Nanobody mutants against a cupin type-2 domain-containing protein

The target is a cupin type-2 domain-containing protein from Desulfobacteraceae bacterium 4484_190.2, and the binder is a 119-residue nanobody.

Target sequence: MSGFKVIKKKEARIFFEGKEMCREYVTTDKITFGTSRLFPGEEGAVDPGHSEAHEVFFVVRGKAVMTNENGLFVELEEGDALLVAENVPHKIINISSEITVLSWSCAPKP

Starting nanobody, the first running best: EVQLQESGGGLVQAGGSLRLSCAASGRSFSSYAVGWFRQAPGKEREFVAEIRTNVDITYYADSVKGRFTISRDNAKNTVYLQMNSLKPEDTAVYYCAALNDDEDEEDYWGQGTQVTVSS

Computed backbone of the complex, before any changes:
Amino acid sequence: MSGFKVIKKKEARIFFEGKEMCREYVTTDKITFGTSRLFPGEEGAVDPGHSEAHEVFFVVRGKAVMTNENGLFVELEEGDALLVAENVPHKIINISSEITVLSWSCAPKP
Amino acid sequence: EVQLQESGGGLVQAGGSLRLSCAASGRSFSSYAVGWFRQAPGKEREFVAEIRTNVDITYYADSVKGRFTISRDNAKNTVYLQMNSLKPEDTAVYYCAALNDDEDEEDYWGQGTQVTVSS
């Protein structure tokens, strides 16, 4: 048994969080993984956070701001990763003039 | 450019059924996924169902699984949403969208059709 499973882009589930277009590739009890696209100036919906999971974002292309809506924000550039702890509300905003693409993963599944 | 037109909305009693249609004109759906989304007053737009136009892969929001069925008729360039066992919570404006696989290309949205489920 190889233990490898390839998920093709066309198999990913597409949904929106605000203006953030998400592609969900993996959803298991142990981990989720997907990508998000934001056009210039667009922002996602507020994610209230996950009580029993950490979430990691990685900037594949472009730039973004992540905010917790309580005055904290961080800027992320291409190649940066962000760890979001349990129960931290967050929202992604594309502050650049280019398309921004991120990957995200929660562990375990929230 | 793709133009989308929804139809089939209306008023129905709880427990009833409706079938929504999303007809596309213009360029063909060679790479698009077609999805249904809904938005109730004062709420954010939420995903309902999706079908890939060139493969037979479907996805559903948990709130509609087992009640709604998305399907397509490629000869008519039309995607359908069969909605059974409707609940008042399903009341919303329903939109279809052609979602582009190419990240650099715009997605296309219909103008929406109202669905109202009375108790």

Every statement about binding here is a prediction resting on a score computed from a modeled interface, and the structures are computed too; nothing has been measured.

The modeled complex suggests that Ile57→Thr, versus the running best, greatly loosens binding to the target. Ile57 sits in CDR2, the second binding loop, where it only grazes the target's Glu11. With Thr there, the model no longer settles on a dependable placement, so no new contacts can be read. Thr is smaller in its greasy part and more polar than Ile, which may suit this spot less, though so slight a contact hardly explains so large a predicted drop. The starting design remains the running best.

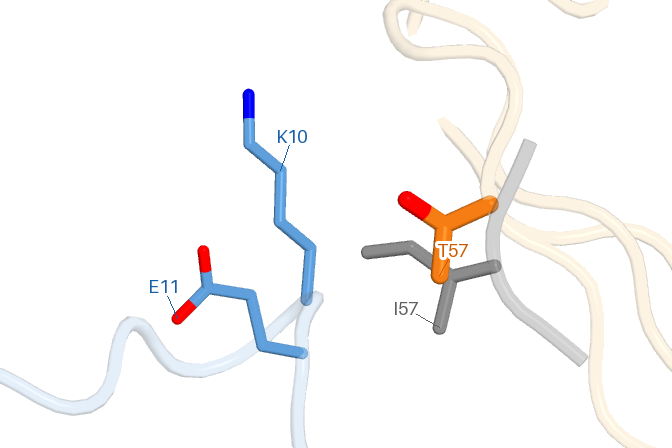
Ile57→Thr near target residues Lys10 and Glu11, with the old side chain in gray, the new one in orange and the target in blue. Here and below, any dashes link polar atoms that lie close in one sampled model; the text follows the consensus of the predictions, so the two can differ.

Binding to the target under the joint replacements Ile57→Val, Asn100→Trp, Glu103→Val and Asp104→Asn is predicted to be badly impaired. The last three lie in CDR3. In the running best, Asn100 makes a backbone hydrogen bond to the target's Arg23, Glu103 forms a salt bridge with Arg23 and packs on Arg37, and Asp104 pairs with Arg61 and packs on Ile99. The mutant has no reliable modeled placement. Removing two negative charges that face arginines is a likely contributor, but the four changes cannot be separated. The running best stands.

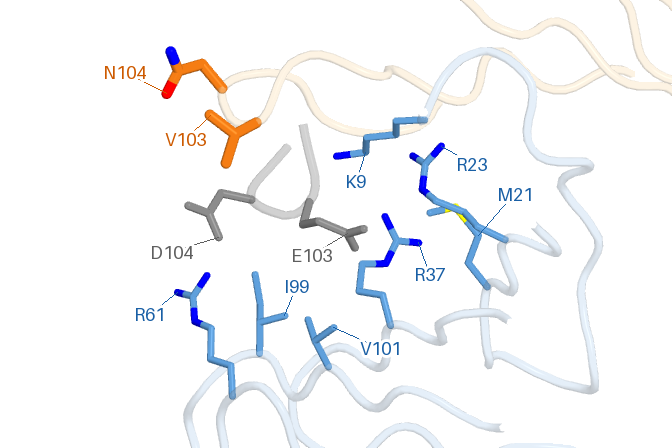
Glu103→Val and Asp104→Asn, with the mutant laid onto the earlier design's pose, near target residues Arg23, Arg37, Arg61 and Ile99.

Against the running best, the Arg52→Gly, Val55→Ala, Asn100→Ser, Glu103→Pro mutant loses heavily on predicted affinity. Arg52, in CDR2, hydrogen-bonds to the backbone of the target's Lys10 and Ala12, and packs on Lys10. Val55 has no steady contact. Asn100 and Glu103 hold the Arg23 and Arg37 contacts already described. None of this can be traced in the mutant, whose position on the target is uncertain. Pro103 cannot replace the charge of Glu103, which may matter beside two arginines, but the blame stays shared. The mutant is set aside.

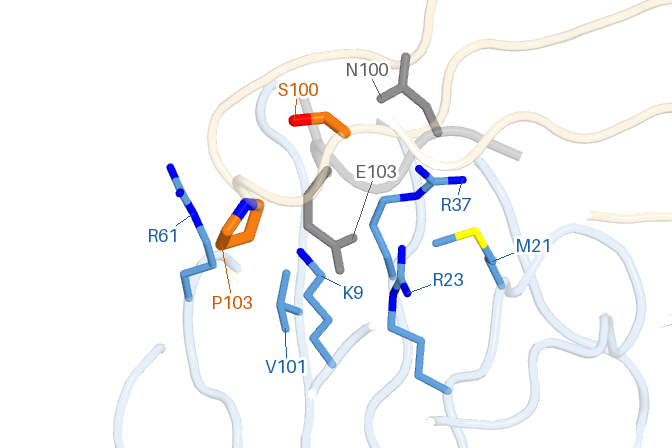
Glu103→Pro and Asn100→Ser near target residues Arg23 and Arg37.

Scoring of Arg52→Gly against the target places it far below the running best, as a prediction. This is the CDR2 replacement from the previous mutant, now on its own. Gly has no side chain, so the hydrogen bonds to the backbone of Lys10 and Ala12 and the packing on Lys10 have nothing to come from, and the model finds no trustworthy placement. Arg52 also sits near the target's Arg23, a like charge, yet losing that repulsion does not rescue the mutant. In this setting Arg52 appears to be needed, and the running best is unchanged.

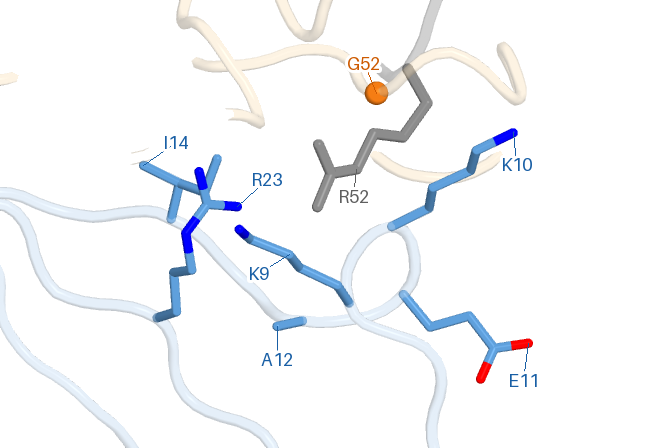
Arg52→Gly near target residues Lys10, Ala12 and Arg23.

As a result of Glu50→Ser, Thr53→Trp, Glu103→Asp and Asp104→Tyr, predicted affinity increases. In CDR2, Ser50 keeps both the hydrogen bond to the backbone of the target's Ile14 and the packing on Ile14 that Glu50 had, while Trp53, like Thr53, has no steady contact. In CDR3, Asp103 retains the salt bridge with Arg23 and the packing on Arg37. Tyr104 gives up the salt bridge with Arg61 but packs on Arg61 and Ile99. An aromatic ring can rest against both a greasy side chain and an arginine, which may help here. No single replacement earns the credit. This mutant becomes the running best.

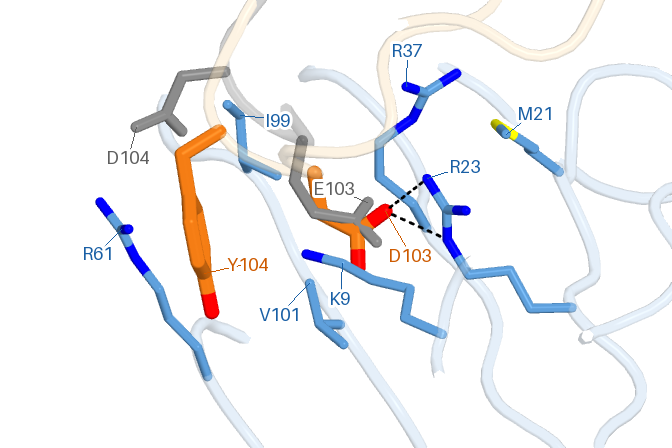
Glu103→Asp and Asp104→Tyr near target residues Arg23, Arg37, Arg61 and Ile99.

In silico, the affinity of the Arg52→Gly, Leu99→Phe, Glu106→Pro mutant improves greatly over the running best. Gly52 again drops the contacts of Arg52, here a hydrogen bond to the backbone of Lys10 and packing on Lys10 and Ile14. This time Trp53 moves into contact with those same two target residues. In CDR3, Phe99 keeps the packing on the target's Phe16 and adds Met21, while position 106 touches nothing steadily before or after. Asp101 loses its salt bridge with Arg23. Trp53 may be covering for the missing arginine, though the three changes arrive together. The mutant is carried forward.

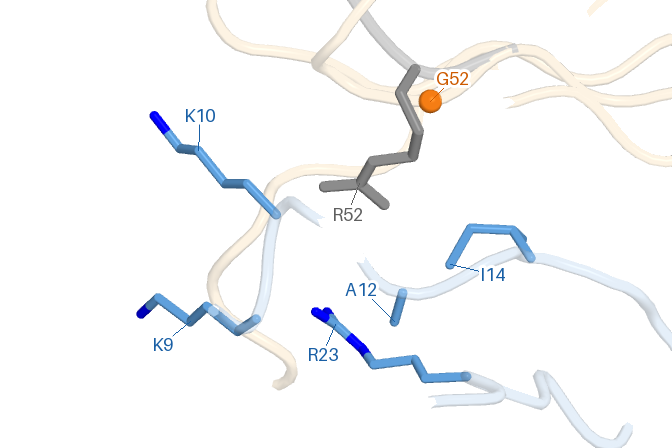
Arg52→Gly near target residues Lys10, Ile14 and Arg23.

The modeled complex suggests that Ser50→Glu, Tyr104→Asp and Asp107→Glu, versus the running best, together loosen binding to the target greatly. The first two restore the starting residues. Ser50 had been bonded to the backbone of Ile14, Tyr104 packed on Arg61 and Ile99, and Asp107, also in CDR3, formed a salt bridge with Arg37 and packed on Phe39. The mutant's placement cannot be trusted. Asp104 lacks the ring that rested on Ile99, one plausible cost among three. The running best holds its place.

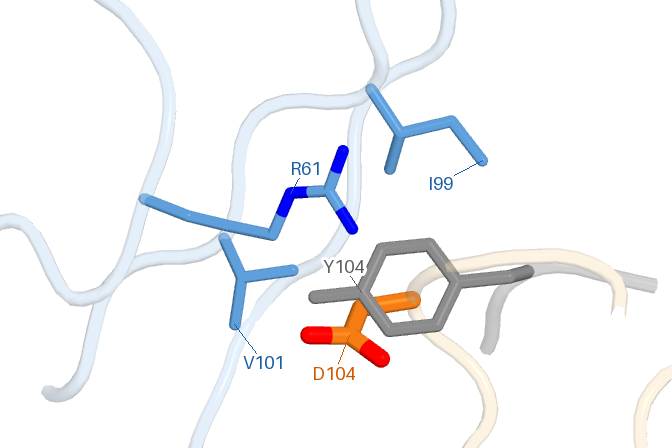
Tyr104→Asp near target residues Arg61, Ile99 and Val101.

Binding to the target under Phe99→Trp is predicted to be impaired. In CDR3, Phe99 packs on the target's Phe16 and Met21; Trp99 keeps both and also reaches Ile14. Elsewhere, Ser50 stops packing on Ile14, and the backbone hydrogen bond of Asp101 switches from Arg23 to Lys9. The larger ring may win its extra contact by disturbing its neighbors, so more contact at one position need not mean a better design. Phe99 stays.

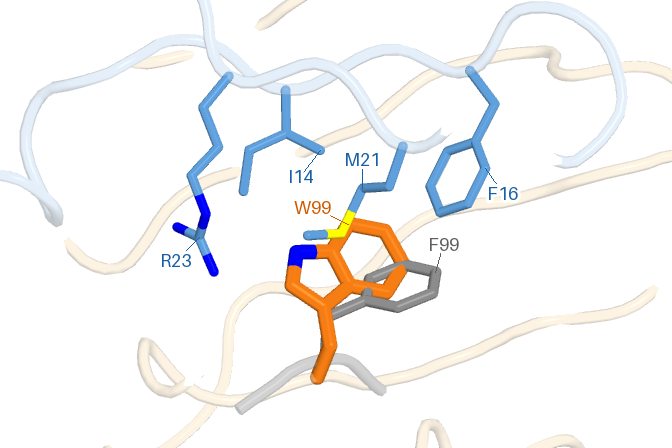
Phe99→Trp near target residues Ile14, Phe16 and Met21.

Against the running best, the Ala33→Phe, Tyr59→His, Pro106→Ile mutant loses heavily on predicted affinity. Ala33, in CDR1, lies at the edge of contact with the target's Ile14; Tyr59, in CDR2, packs on Arg13 and Phe15; Pro106 touches nothing steadily. No dependable placement emerges for the mutant. His59 is smaller and more polar than Tyr, so it may cover Phe15 less well, and Phe33 puts far more bulk where Ala sat. Which change does the damage is unknown. The running best remains.

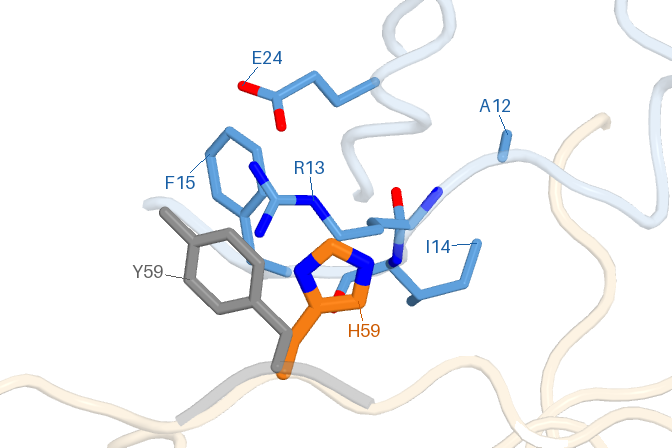
Tyr59→His, with the mutant laid onto the earlier design's pose, near target residues Arg13, Ile14 and Phe15.

Scoring of Ser50→Glu, Asn100→Ser, Asp103→Pro and Tyr104→Asp against the target places the mutant far below the running best, again as a prediction. Asp103 does several jobs in the running best: a salt bridge with Arg23, plus a backbone hydrogen bond to and packing on Arg37. Asn100 adds a backbone hydrogen bond to Arg23. With all four replaced, the modeled interface is no longer dependable. Pro103 removes a negative charge from beside two arginines, which probably hurts, but the other three changes may hurt as well. Nothing is carried forward.

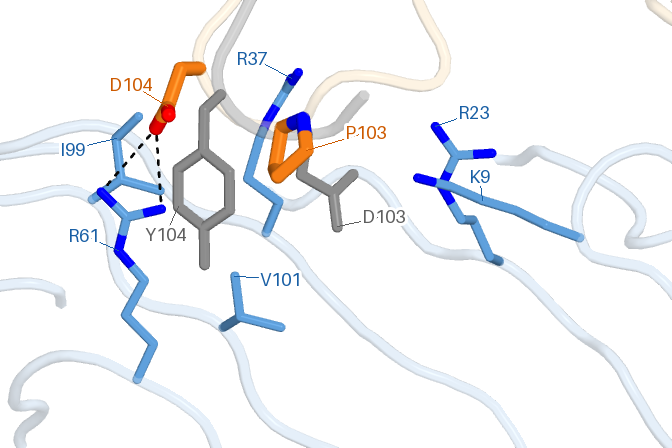
Asp103→Pro and Tyr104→Asp near target residues Arg23, Arg37, Arg61 and Ile99.

As a result of Phe29→Ile, predicted affinity increases. Position 29 is in CDR1 and has no steady contact with the target, either as Phe or as Ile. The contacts that change elsewhere are losses: Trp53 no longer packs on Ile14, and Asp101 gives up a salt bridge with Lys10 and a backbone hydrogen bond to Arg23. The contacts therefore do not explain the gain. Both residues are greasy, Ile being the smaller, and any benefit would have to be indirect. The mutant becomes the running best.

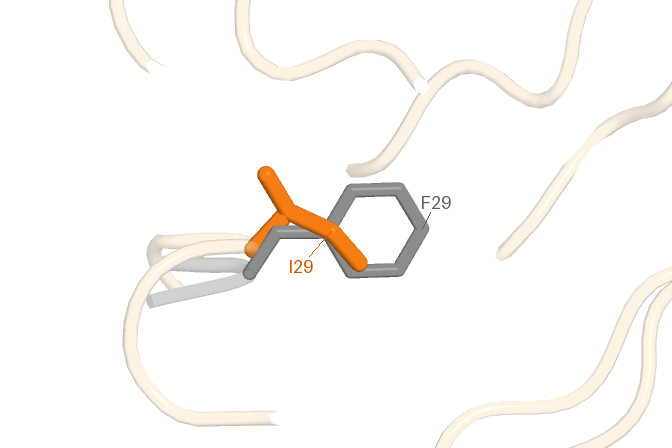
Phe29→Ile in CDR1, with no target residue close enough to be drawn.

In silico, the affinity of the Ser50→Ala mutant declines relative to the running best. Ala50 still packs on the target's Ile14 but cannot make the side-chain hydrogen bond to that residue's backbone. Asp101 gains a salt bridge with Lys10 and a backbone hydrogen bond to Arg23, while Asp103 loses its backbone hydrogen bond to Arg37. Since this is a lone replacement, it suggests that the small polar group of Ser50 is worth keeping. The running best stands.

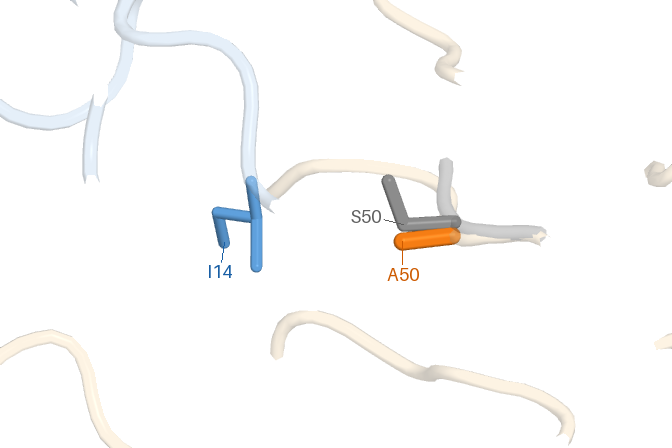
Ser50→Ala near target residue Ile14.

The modeled complex suggests that Trp53→Lys, Asn100→His and Asp103→His, versus the running best, together loosen binding to the target greatly. Trp53 packs on the target's Lys10, and Asp103 is bonded to Arg23 and Arg37. The mutant yields no reliable placement. Lys53 would bring a positive charge toward Lys10, and His103 gives up the negative charge facing the arginines; both fit the poor result, though neither is tested alone. The running best is kept.

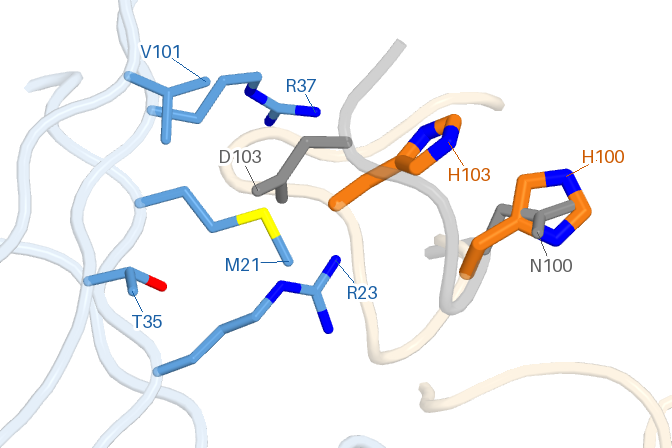
Asp103→His and Asn100→His, with the mutant laid onto the earlier design's pose, near target residues Arg23 and Arg37.

Binding to the target under Asn100→His, Asp101→Thr and Tyr104→Ile is predicted to be impaired. His100 retains the backbone hydrogen bond to Arg23. Thr101 still packs on the target's Lys9 and Lys10 but loses the salt bridge with Lys9, which the binder's Asp102 takes up instead. Ile104 packs only on Ile99, where Tyr104 also covered Arg61 and Val101. That smaller footprint is a reasonable suspect, but the changes come as a set. The mutant is dropped.

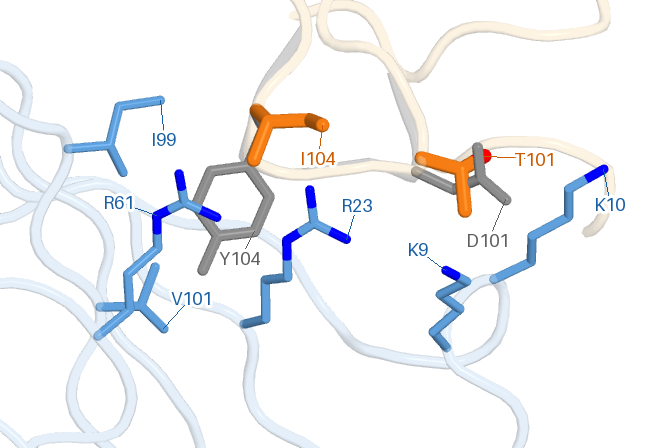
Asp101→Thr and Tyr104→Ile near target residues Lys9, Lys10, Arg61 and Ile99.

Against the running best, the Tyr59→Asn mutant loses on predicted affinity. Asn59 is hardly idle: it hydrogen-bonds to the target's Arg13 and to the backbone of Ile14, and packs on Arg13. What disappears is the packing of Tyr59 on Phe15. A small polar side chain cannot offer a greasy ring the cover an aromatic one can, and the added hydrogen bonds do not appear to compensate. Tyr59 stays.

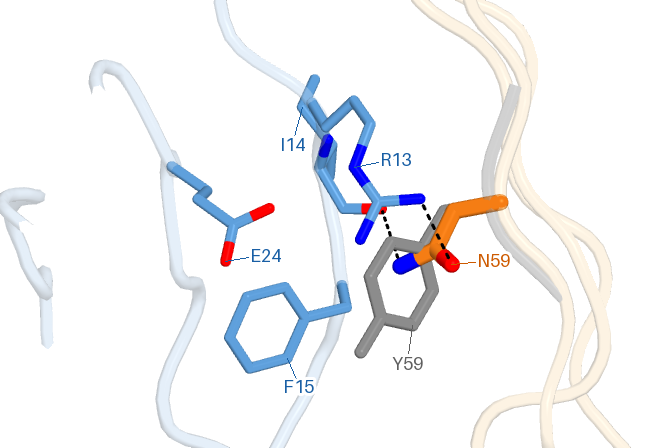
Tyr59→Asn near target residues Arg13, Ile14 and Phe15.

Scoring of Tyr59→Trp, Asp103→Tyr and Tyr104→Leu against the target places the mutant far below the running best, by prediction. The running best has Tyr59 on Arg13 and Phe15, Asp103 paired with Arg23, and Tyr104 across Arg61, Ile99 and Val101. The mutant's own contacts cannot be read with any confidence. Tyr103 carries no negative charge for Arg23, a likely weakness, although the replacements at 59 and 104 may contribute. The running best is unchanged.

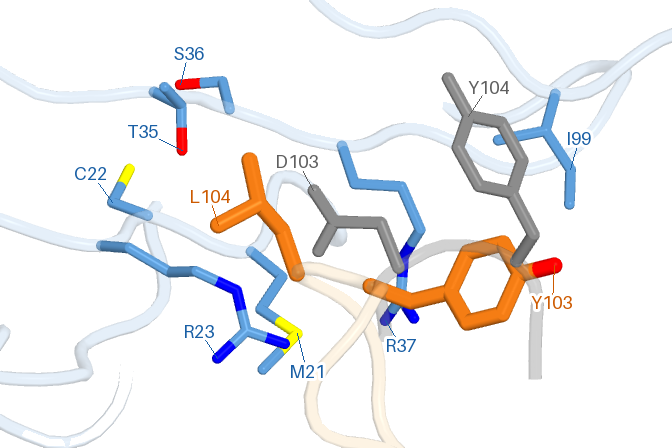
Asp103→Tyr and Tyr104→Leu, with the mutant laid onto the earlier design's pose, near target residues Arg23, Arg37 and Ile99.

As a result of Asp103→Tyr, Tyr104→Trp and Asp107→Glu, predicted affinity decreases sharply. Here the contacts are readable. Tyr103 packs on the target's Arg23, Thr35 and Val101, hydrogen-bonds to Tyr25 and Thr35, and keeps the backbone hydrogen bond to Arg37. Trp104 touches only Ile99, and Glu107 preserves the salt bridge with Arg37. The missing piece at 103 is the salt bridge with Arg23, which the new contacts may not repay. The running best holds.

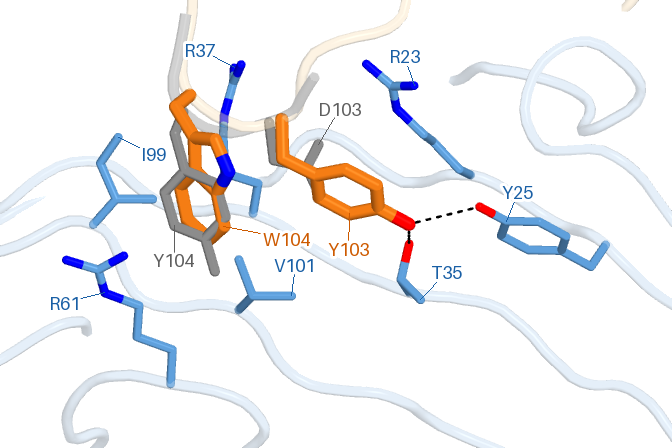
Asp103→Tyr and Tyr104→Trp near target residues Arg23, Thr35, Arg61 and Ile99.

In silico, the affinity of the Ile57→Gly, Phe99→Tyr, Tyr104→Trp mutant declines greatly relative to the running best. Tyr99 and Trp104 make the same packing contacts as the residues they replace. Gly57, however, loses the packing of Ile57 on the target's Glu11 and Arg13, and Asp103 loses its backbone hydrogen bond to Arg37. The missing Ile side chain is the clearest deficit, though not an isolated one. The running best is retained.

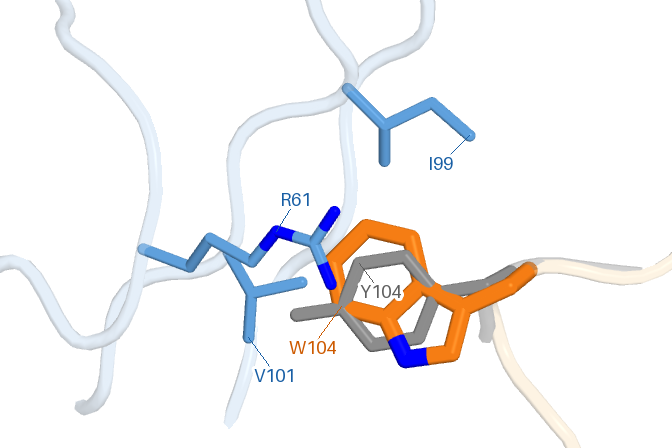
Tyr104→Trp near target residues Arg61, Ile99 and Val101.

The overall best by prediction is the mutant that gained Phe29→Ile on top of the two earlier improved sets, and it is modeled as far stronger than the start: EVQLQESGGGLVQAGGSLRLSCAASGRSISSYAVGWFRQAPGKEREFVASIGWNVDITYYADSVKGRFTISRDNAKNTVYLQMNSLKPEDTAVYYCAAFNDDDYEPDYWGQGTQVTVSS

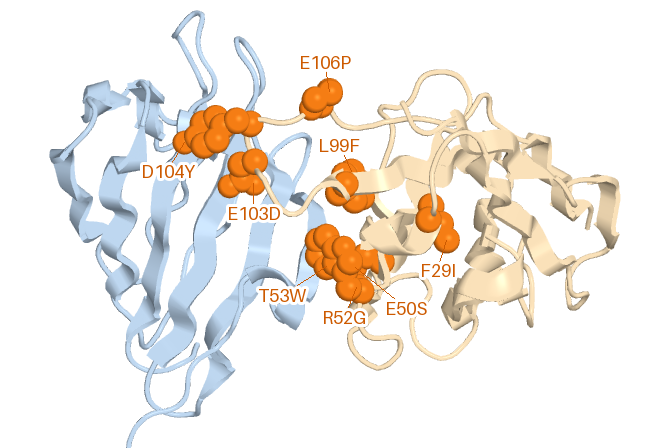
The whole final complex, with the target in pale blue, the binder in pale orange and the side chains that differ from the start as orange spheres.

What this target wants, as far as the predictions favor anything, is negative charge and aromatic surface, each in its place. Its arginines favor acids in CDR3: Asp103 for Arg23 and Arg37, and Asp107 for Arg37. Every uncharged replacement at 103 sits in a losing set, though never alone. At 104 the predictions favor Tyr, lying over Arg61, Ile99 and Val101; Asp, Ile, Leu and Trp all appear in weaker sets, again never alone. Phe99 suits the greasy patch of Phe16 and Met21, and the larger Trp is weaker on its own. In CDR2, keep Ile57 over Glu11 and Arg13, Tyr59 over Arg13 and Phe15, and a small hydrogen-bonding Ser50 at Ile14; a single replacement at each of these lowers predicted affinity. Position 52 depends on its surroundings: Gly fails alone in the starting design but is accepted in a set where Trp53 covers Lys10. Ile29 helps for reasons the contacts do not show. Avoid stripping charge that faces the arginines, adding positive charge near Lys10, and assuming that a bigger side chain or an extra hydrogen bond must be an improvement.